The target is a DUF4783 domain-containing protein from Rhodanobacteraceae.

Target sequence: MHRMIAITMLFALLALPAFAQQDAEQQKIAYLIDSVATLQGATFIRNGTEYDAKHAADHMRLKLRFAGSRVKTAEDFITYCGTGSSISGIKYTIRFRDGRVVDSATFLLGKLAEYEIGHEDHALIPPVH

Starting minibinder: MAGMSKEEKEELLMKLMQKAAQELAENGKLSDETKQKLADFAADNPEFFSEESMEQLLELMKQ

Co-folded model of the target and the binder:
Amino acid sequence: MHRMIAITMLFALLALPAFAQQDAEQQKIAYLIDSVATLQGATFIRNGTEYDAKHAADHMRLKLRFAGSRVKTAEDFITYCGTGSSISGIKYTIRFRDGRVVDSATFLLGKLAEYEIGHEDHALIPPVH
Amino acid sequence: MAGMSKEEKEELLMKLMQKAAQELAENGKLSDETKQKLADFAADNPEFFSEESMEQLLELMKQ
Repeated sequence: MHRMIAITMLFALLALPAFAQQDAEQQKIAYLIDSVATLQGATFIRNGTEYDAKHAADHMRLKLRFAGSRVKTAEDFITYCGTGSSISGIKYTIRFRDGRVVDSATFLLGKLAEYEIGHEDHALIPPVH
Repeated sequence: MAGMSKEEKEELLMKLMQKAAQELAENGKLSDETKQKLADFAADNPEFFSEESMEQLLELMKQ
């Protein structure tokens, strides 16, 4: 009886690090989707069609749902959900209020870097320059 | 940019499903390329799927 309980607790302990790592990546992905959903004055371009921020974020949530286990990290999310269409080969782009057009993947990588700087204890250095 | 007609989208889905069936028969699993194309199709065209067929696609994507 005691040996079975100890084995069960050992399996639970082995699972905890994977749980924490997955949770951390899910927080990054949520931040990236929220960065899209709340971007004001931007137009999202997919296969030549223009979408607002809410529709773009909803579309990324759908792609995430279908990507399933292929997305383990925030970088996977950008690759499989935020870069472009694997059918057309056309990259997603964002046109900002000032008229600049930027690849969606470039925008998301920038947001990921902001998140990681803000959540890294020994690497929190404000952009002062 | 010109969009695909409903009929062209239906033909594309049929080809993707045929490719998936072929890969399962030959390899016992789907390739990442086929999974990504199915994911893109479904996200771009959610109206082609009922709630039930969406869940069936999600189960297929686990292969």

All structures here are models, and every effect on binding is predicted from them rather than measured.

The first step, A39G/L58I, is predicted to bind more tightly than the start and becomes the parent. In binder helix 2, Ala39 loses the methyl group that rested on target Phe66, leaving only a glancing contact. In helix 3, Ile58 lies against target Arg65 and Phe66 as leucine did. Binder Asp32 replaces Lys35 against target Arg70, and backbone hydrogen bonds to target Ser86 disappear. These contacts do not readily explain the gain.

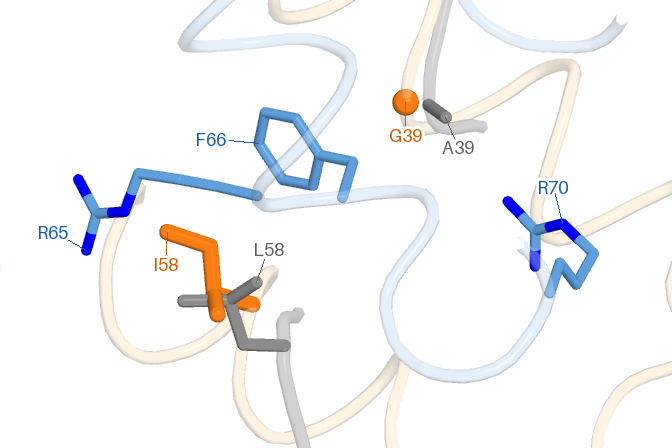
L58I and A39G beside target Arg65, Phe66 and Arg70, with old side chains gray, new ones orange and target residues blue. Throughout, dashed lines are the polar contacts of just the one model drawn; the text follows the consensus of the predictions, so the two can differ.

F41N/M54F scores below the parent and is dropped. Binder Phe54 extends from target Phe66 to Leu62 and Arg65, and binder Glu51 gains a salt bridge to that arginine. However, Asn41 hardly reaches target Ile87, which the phenylalanine ring used to cover. Losing that hydrophobic cover may outweigh the additions.

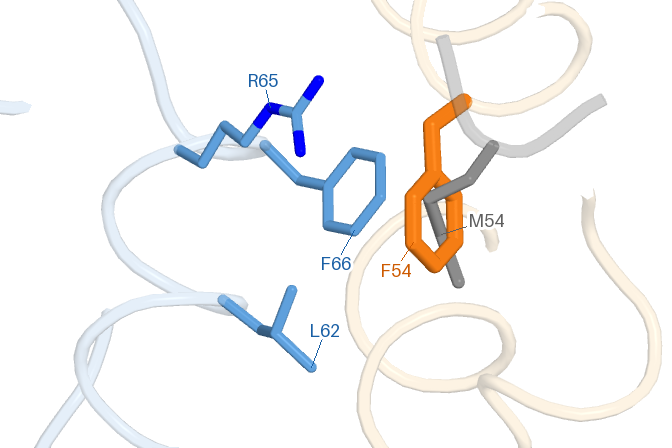
M54F with target Leu62, Arg65 and Phe66.

With A2S/K37T, the modelled interaction gets much weaker. Binder Lys37 lay along target Ser86 and Ile87, whereas the shorter threonine meets only Ile87. In the binder's N-terminal loop, Ser2 merely grazes target Asn47, where alanine sat closely. Threonine's limited reach and poor fit to a helix are plausible causes, though neither substitution is isolated.

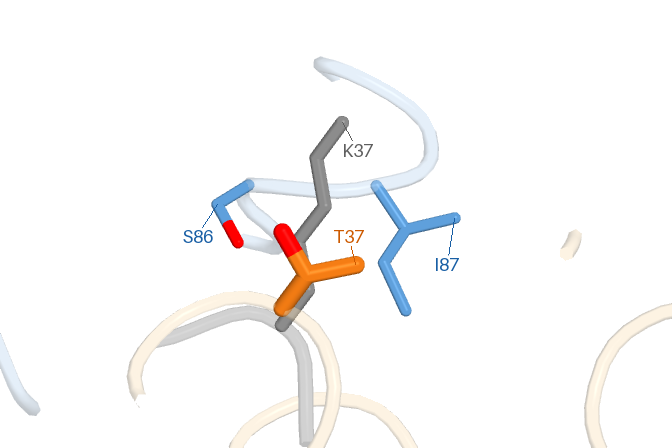
K37T next to target Ser86 and Ile87.

D32K/L57Y gives a predicted loss. Binder Lys32 still meets target Arg70, Tyr57 still meets target Phe66, and the binder's C-terminal backbone adds hydrogen bonds to target Ser69 and Arg70. The cost may come from putting a positive charge beside arginine, or from fitting a larger, more polar side chain against Phe66.

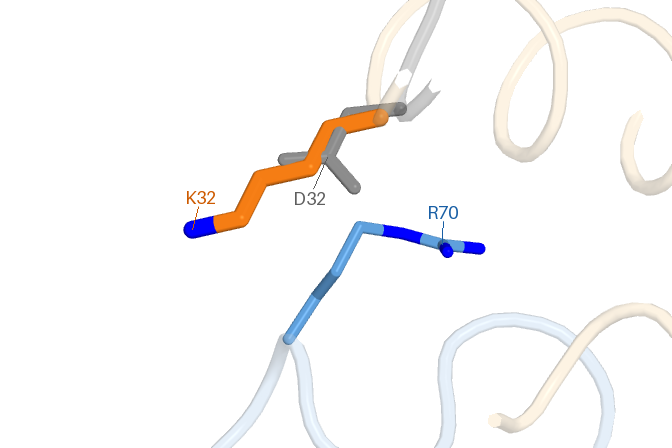
D32K beside target Arg70.

K35Q/A43L scores far below the parent, and the binder can no longer be placed reliably on the target. In the parent, Lys35 only brushes target Arg70, while Ala43 sits directly against target Leu62. Leucine may be too large where helix 2 approaches so closely.

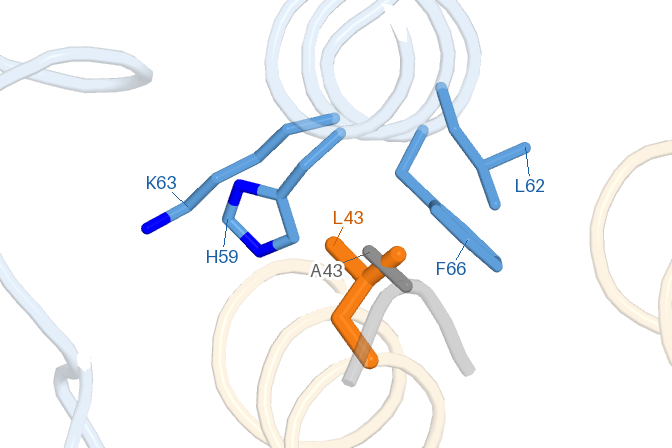
A43L among target His59, Leu62, Lys63 and Phe66.

Q36H/A43L is predicted to bind much more weakly, again with no dependable arrangement of the complex. The parent's Gln36 hydrogen-bonds to target Arg70 and the backbone of target Tyr80, a geometry that histidine may not reproduce. A43L is common to this step and the previous one, which adds to the suspicion of crowding without proving it.

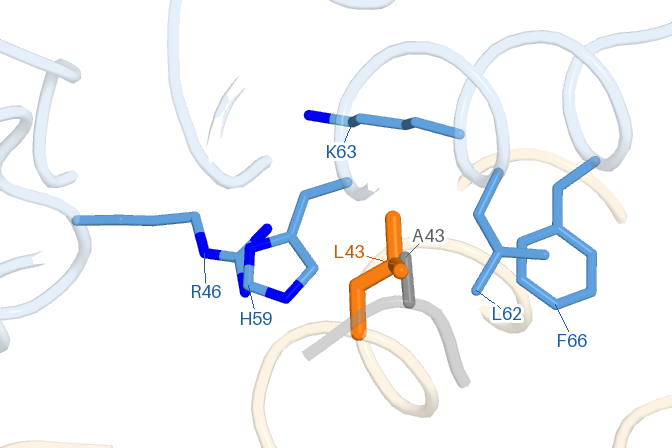
A43L with target Arg46, His59, Leu62, Lys63 and Phe66.

Q36I/L57M brings a large predicted loss. Binder Ile36 touches target Arg70 and Tyr80, but its hydrocarbon side chain cannot make glutamine's hydrogen bonds, and binder Asp32 also loses contact with Arg70. Met57 keeps leucine's contact with target Phe66. The missing amide, able both to donate and to accept hydrogen bonds, is therefore the likelier cause.

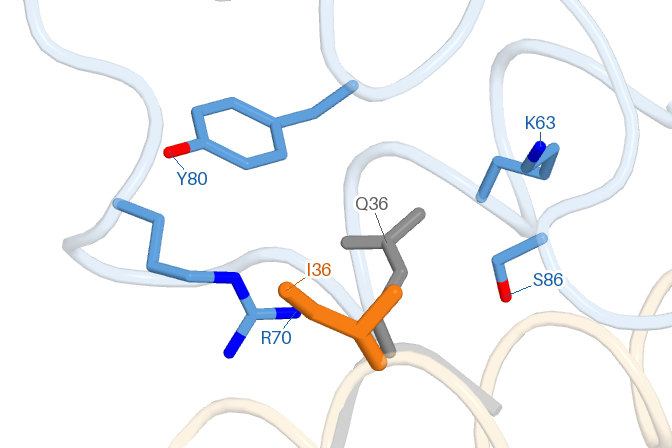
Q36I amid target Lys63, Arg70, Tyr80 and Ser86.

For A2I/A43G, the modelled interaction is far weaker and the binder's placement is uncertain. The parent's Ala2 rests on target Asn47 and its Ala43 on target Leu62. Glycine removes the methyl group facing Leu62 and may loosen the helix. Together with the leucine steps, this suggests that alanine is about the size position 43 needs, although Ile2 could also contribute.

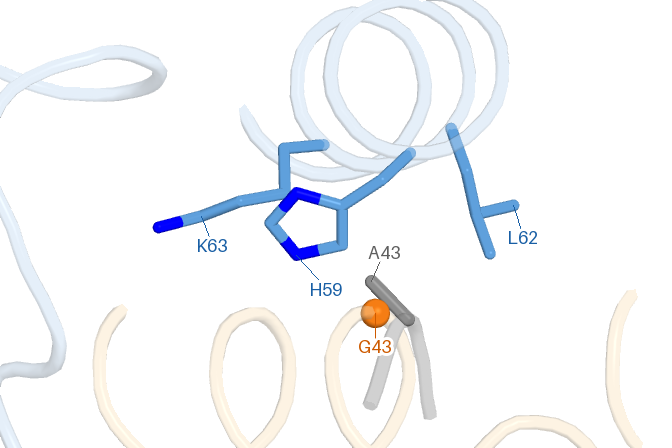
A43G near target His59, Leu62 and Lys63.

K37E/I58W scores far below the parent and yields no trustworthy binding mode. Glutamate reverses the charge of a binder side chain that lay on target Ser86 and Ile87. Tryptophan puts a bulky double ring where binder Ile58 fitted against target Arg65 and Phe66. Either could disrupt the interface.

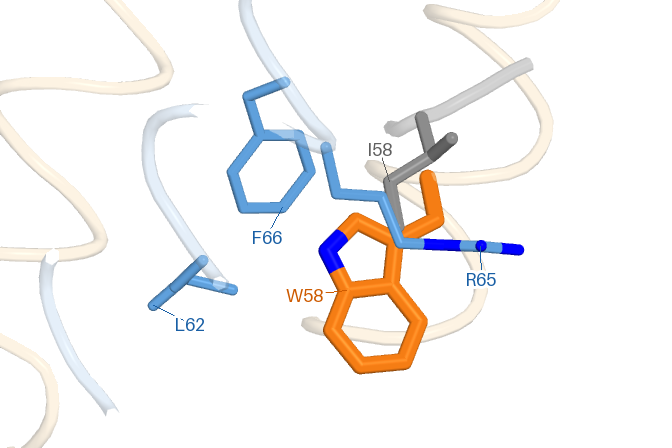
I58W alongside target Leu62, Arg65 and Phe66.

Q36Y/A43F is predicted to bind far more weakly, with the complex too uncertain to read contacts from. Tyrosine replaces the binder amide that bonded to target Arg70 and Tyr80, and phenylalanine replaces the small alanine against target Leu62. Both rings may be hard to accommodate along helix 2.

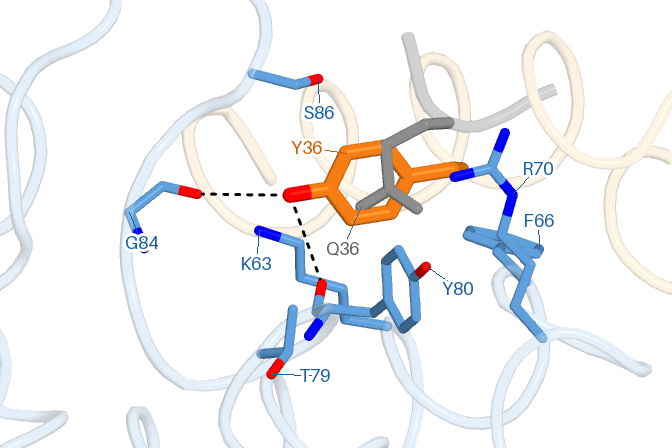
Q36Y with target Lys63, Phe66, Arg70, Tyr80 and Ser86.

A2H/Q36Y produces a large predicted loss and leaves the binder without a well-defined position. Binder Ala43 is intact here, so the shared Q36Y looks more suspect. Histidine also replaces the alanine that touched target Asn47, however, so the loss cannot be assigned to tyrosine alone.

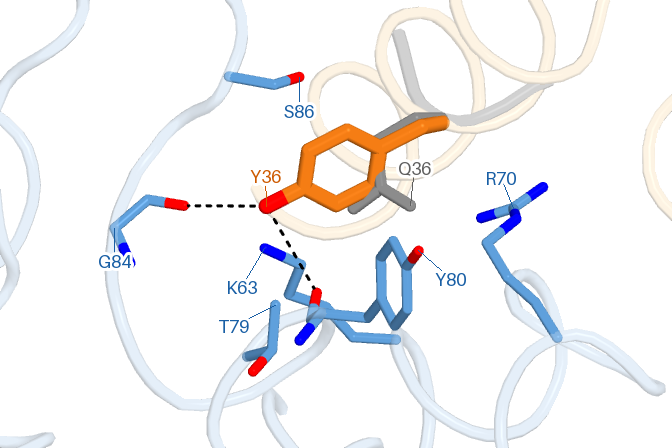
Q36Y near target Arg70, Thr79, Tyr80, Gly84 and Ser86.

With L12M/D40G, the modelled interaction gets much weaker, and no reliable complex emerges. The parent's Leu12, in helix 1, only skims target Ile87. Its Asp40 forms a salt bridge with target Lys63, hydrogen-bonds to the side chain and backbone of target Ser86, and leans on Ile87. Glycine has no side chain to do this work, which probably accounts for most of the loss.

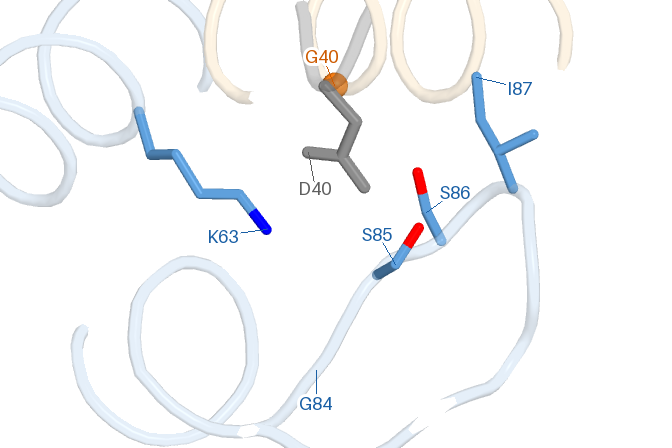
D40G beside target Lys63, Gly84, Ser85, Ser86 and Ile87.

M54H/I58F scores far below the parent, which still carries only A39G/L58I. Binder His54 stays against target Phe66 but is more polar than methionine. Phe58 keeps isoleucine's contact with target Arg65 and loses the one with Phe66. Poorer hydrophobic enclosure of that ring is a reasonable reading.

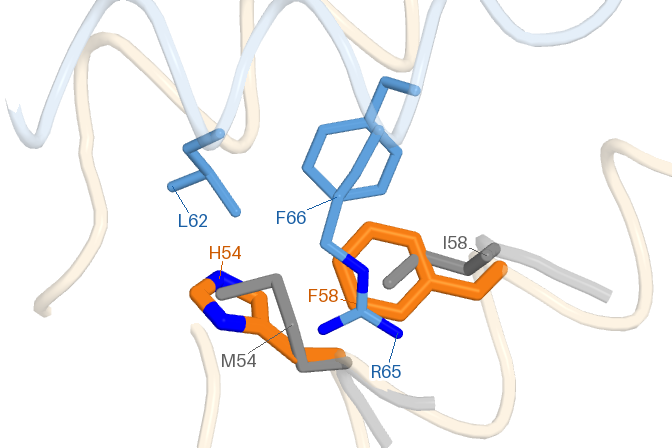
I58F and M54H with target Leu62, Arg65 and Phe66.

D32N/K62Q gives a predicted gain and becomes the parent. Binder Asn32 stays against target Arg70, now without a negative charge. In helix 3, Lys62 had no lasting target contact, whereas Gln62 hydrogen-bonds to the backbone of target Arg65. That bond, and the removal of a positive charge near a basic surface, may explain the gain, though the substitutions are not separated.

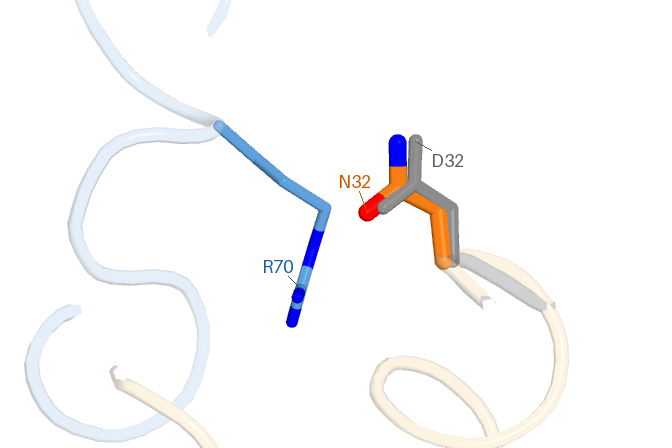
D32N next to target Arg70.

A42G/M61V is predicted to bind more tightly and is carried forward. Binder Ala42 rested on target Phe66, while Gly42 only brushes that ring and target Leu62. Val61 keeps methionine's contact with Phe66, and the backbone of binder Gln36 regains its hydrogen bond to target Ser86. Smaller residues around the ring may let the helices settle more favorably.

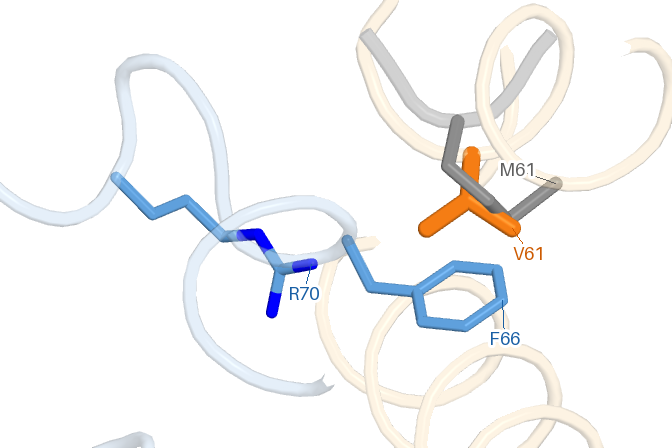
M61V with target Phe66 and Arg70.

E10K/N32D scores below the parent and is not kept. Binder position 10, in helix 1, makes no persistent target contact as either residue, and position 32 only grazes target Arg70 before and after. The contacts leave this loss unexplained.

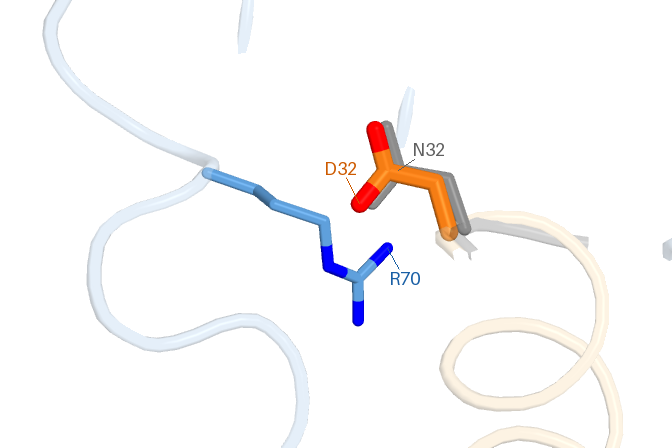
N32D beside target Arg70.

The best design overall carries D32N/A39G/A42G/L58I/M61V/K62Q and is predicted to bind far more tightly than the start, with a confidently modelled interface.

Final sequence: MAGMSKEEKEELLMKLMQKAAQELAENGKLSNETKQKLGDFGADNPEFFSEESMEQLIELVQQ

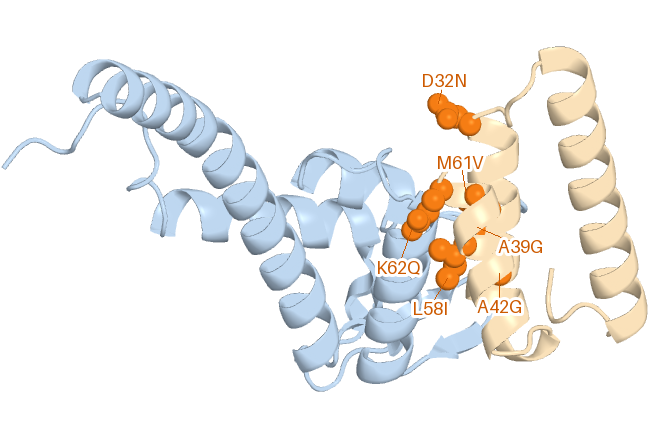
The whole final complex, with the target pale blue, the binder pale orange and side chains that differ from the start as orange spheres.

The predictions favor a binder that keeps its polar anchors on helix 2. These are Gln36, bonding to target Arg70 and the Tyr80 backbone, and Asp40, engaging target Lys63 and Ser86. Binder Asp44 pairs with target Arg46 and His59, although no step tests it. Around target Ile87, the favored design retains the binder's long Lys37 and hydrophobic Leu12 and Phe41.

Around target Phe66, the predictions favor medium-sized, nonaromatic hydrophobic side chains on helix 3: Met54, Leu57, Ile58 and Val61. The facing residues of helix 2, Gly39, Gly42 and Ala43, stay small. At the edge, binder Glu55 forms a salt bridge with target Arg65, and binder Gln62 bonds to that arginine's backbone.

Because the substitutions come in pairs, each single-position preference is an inference. With that limit, the predictions argue against replacing binder Gln36 or Asp40, enlarging or shrinking Ala43, thinning the cover on target Ile87, or adding aromatic rings around target Phe66. Extra contacts alone do not ensure a predicted gain.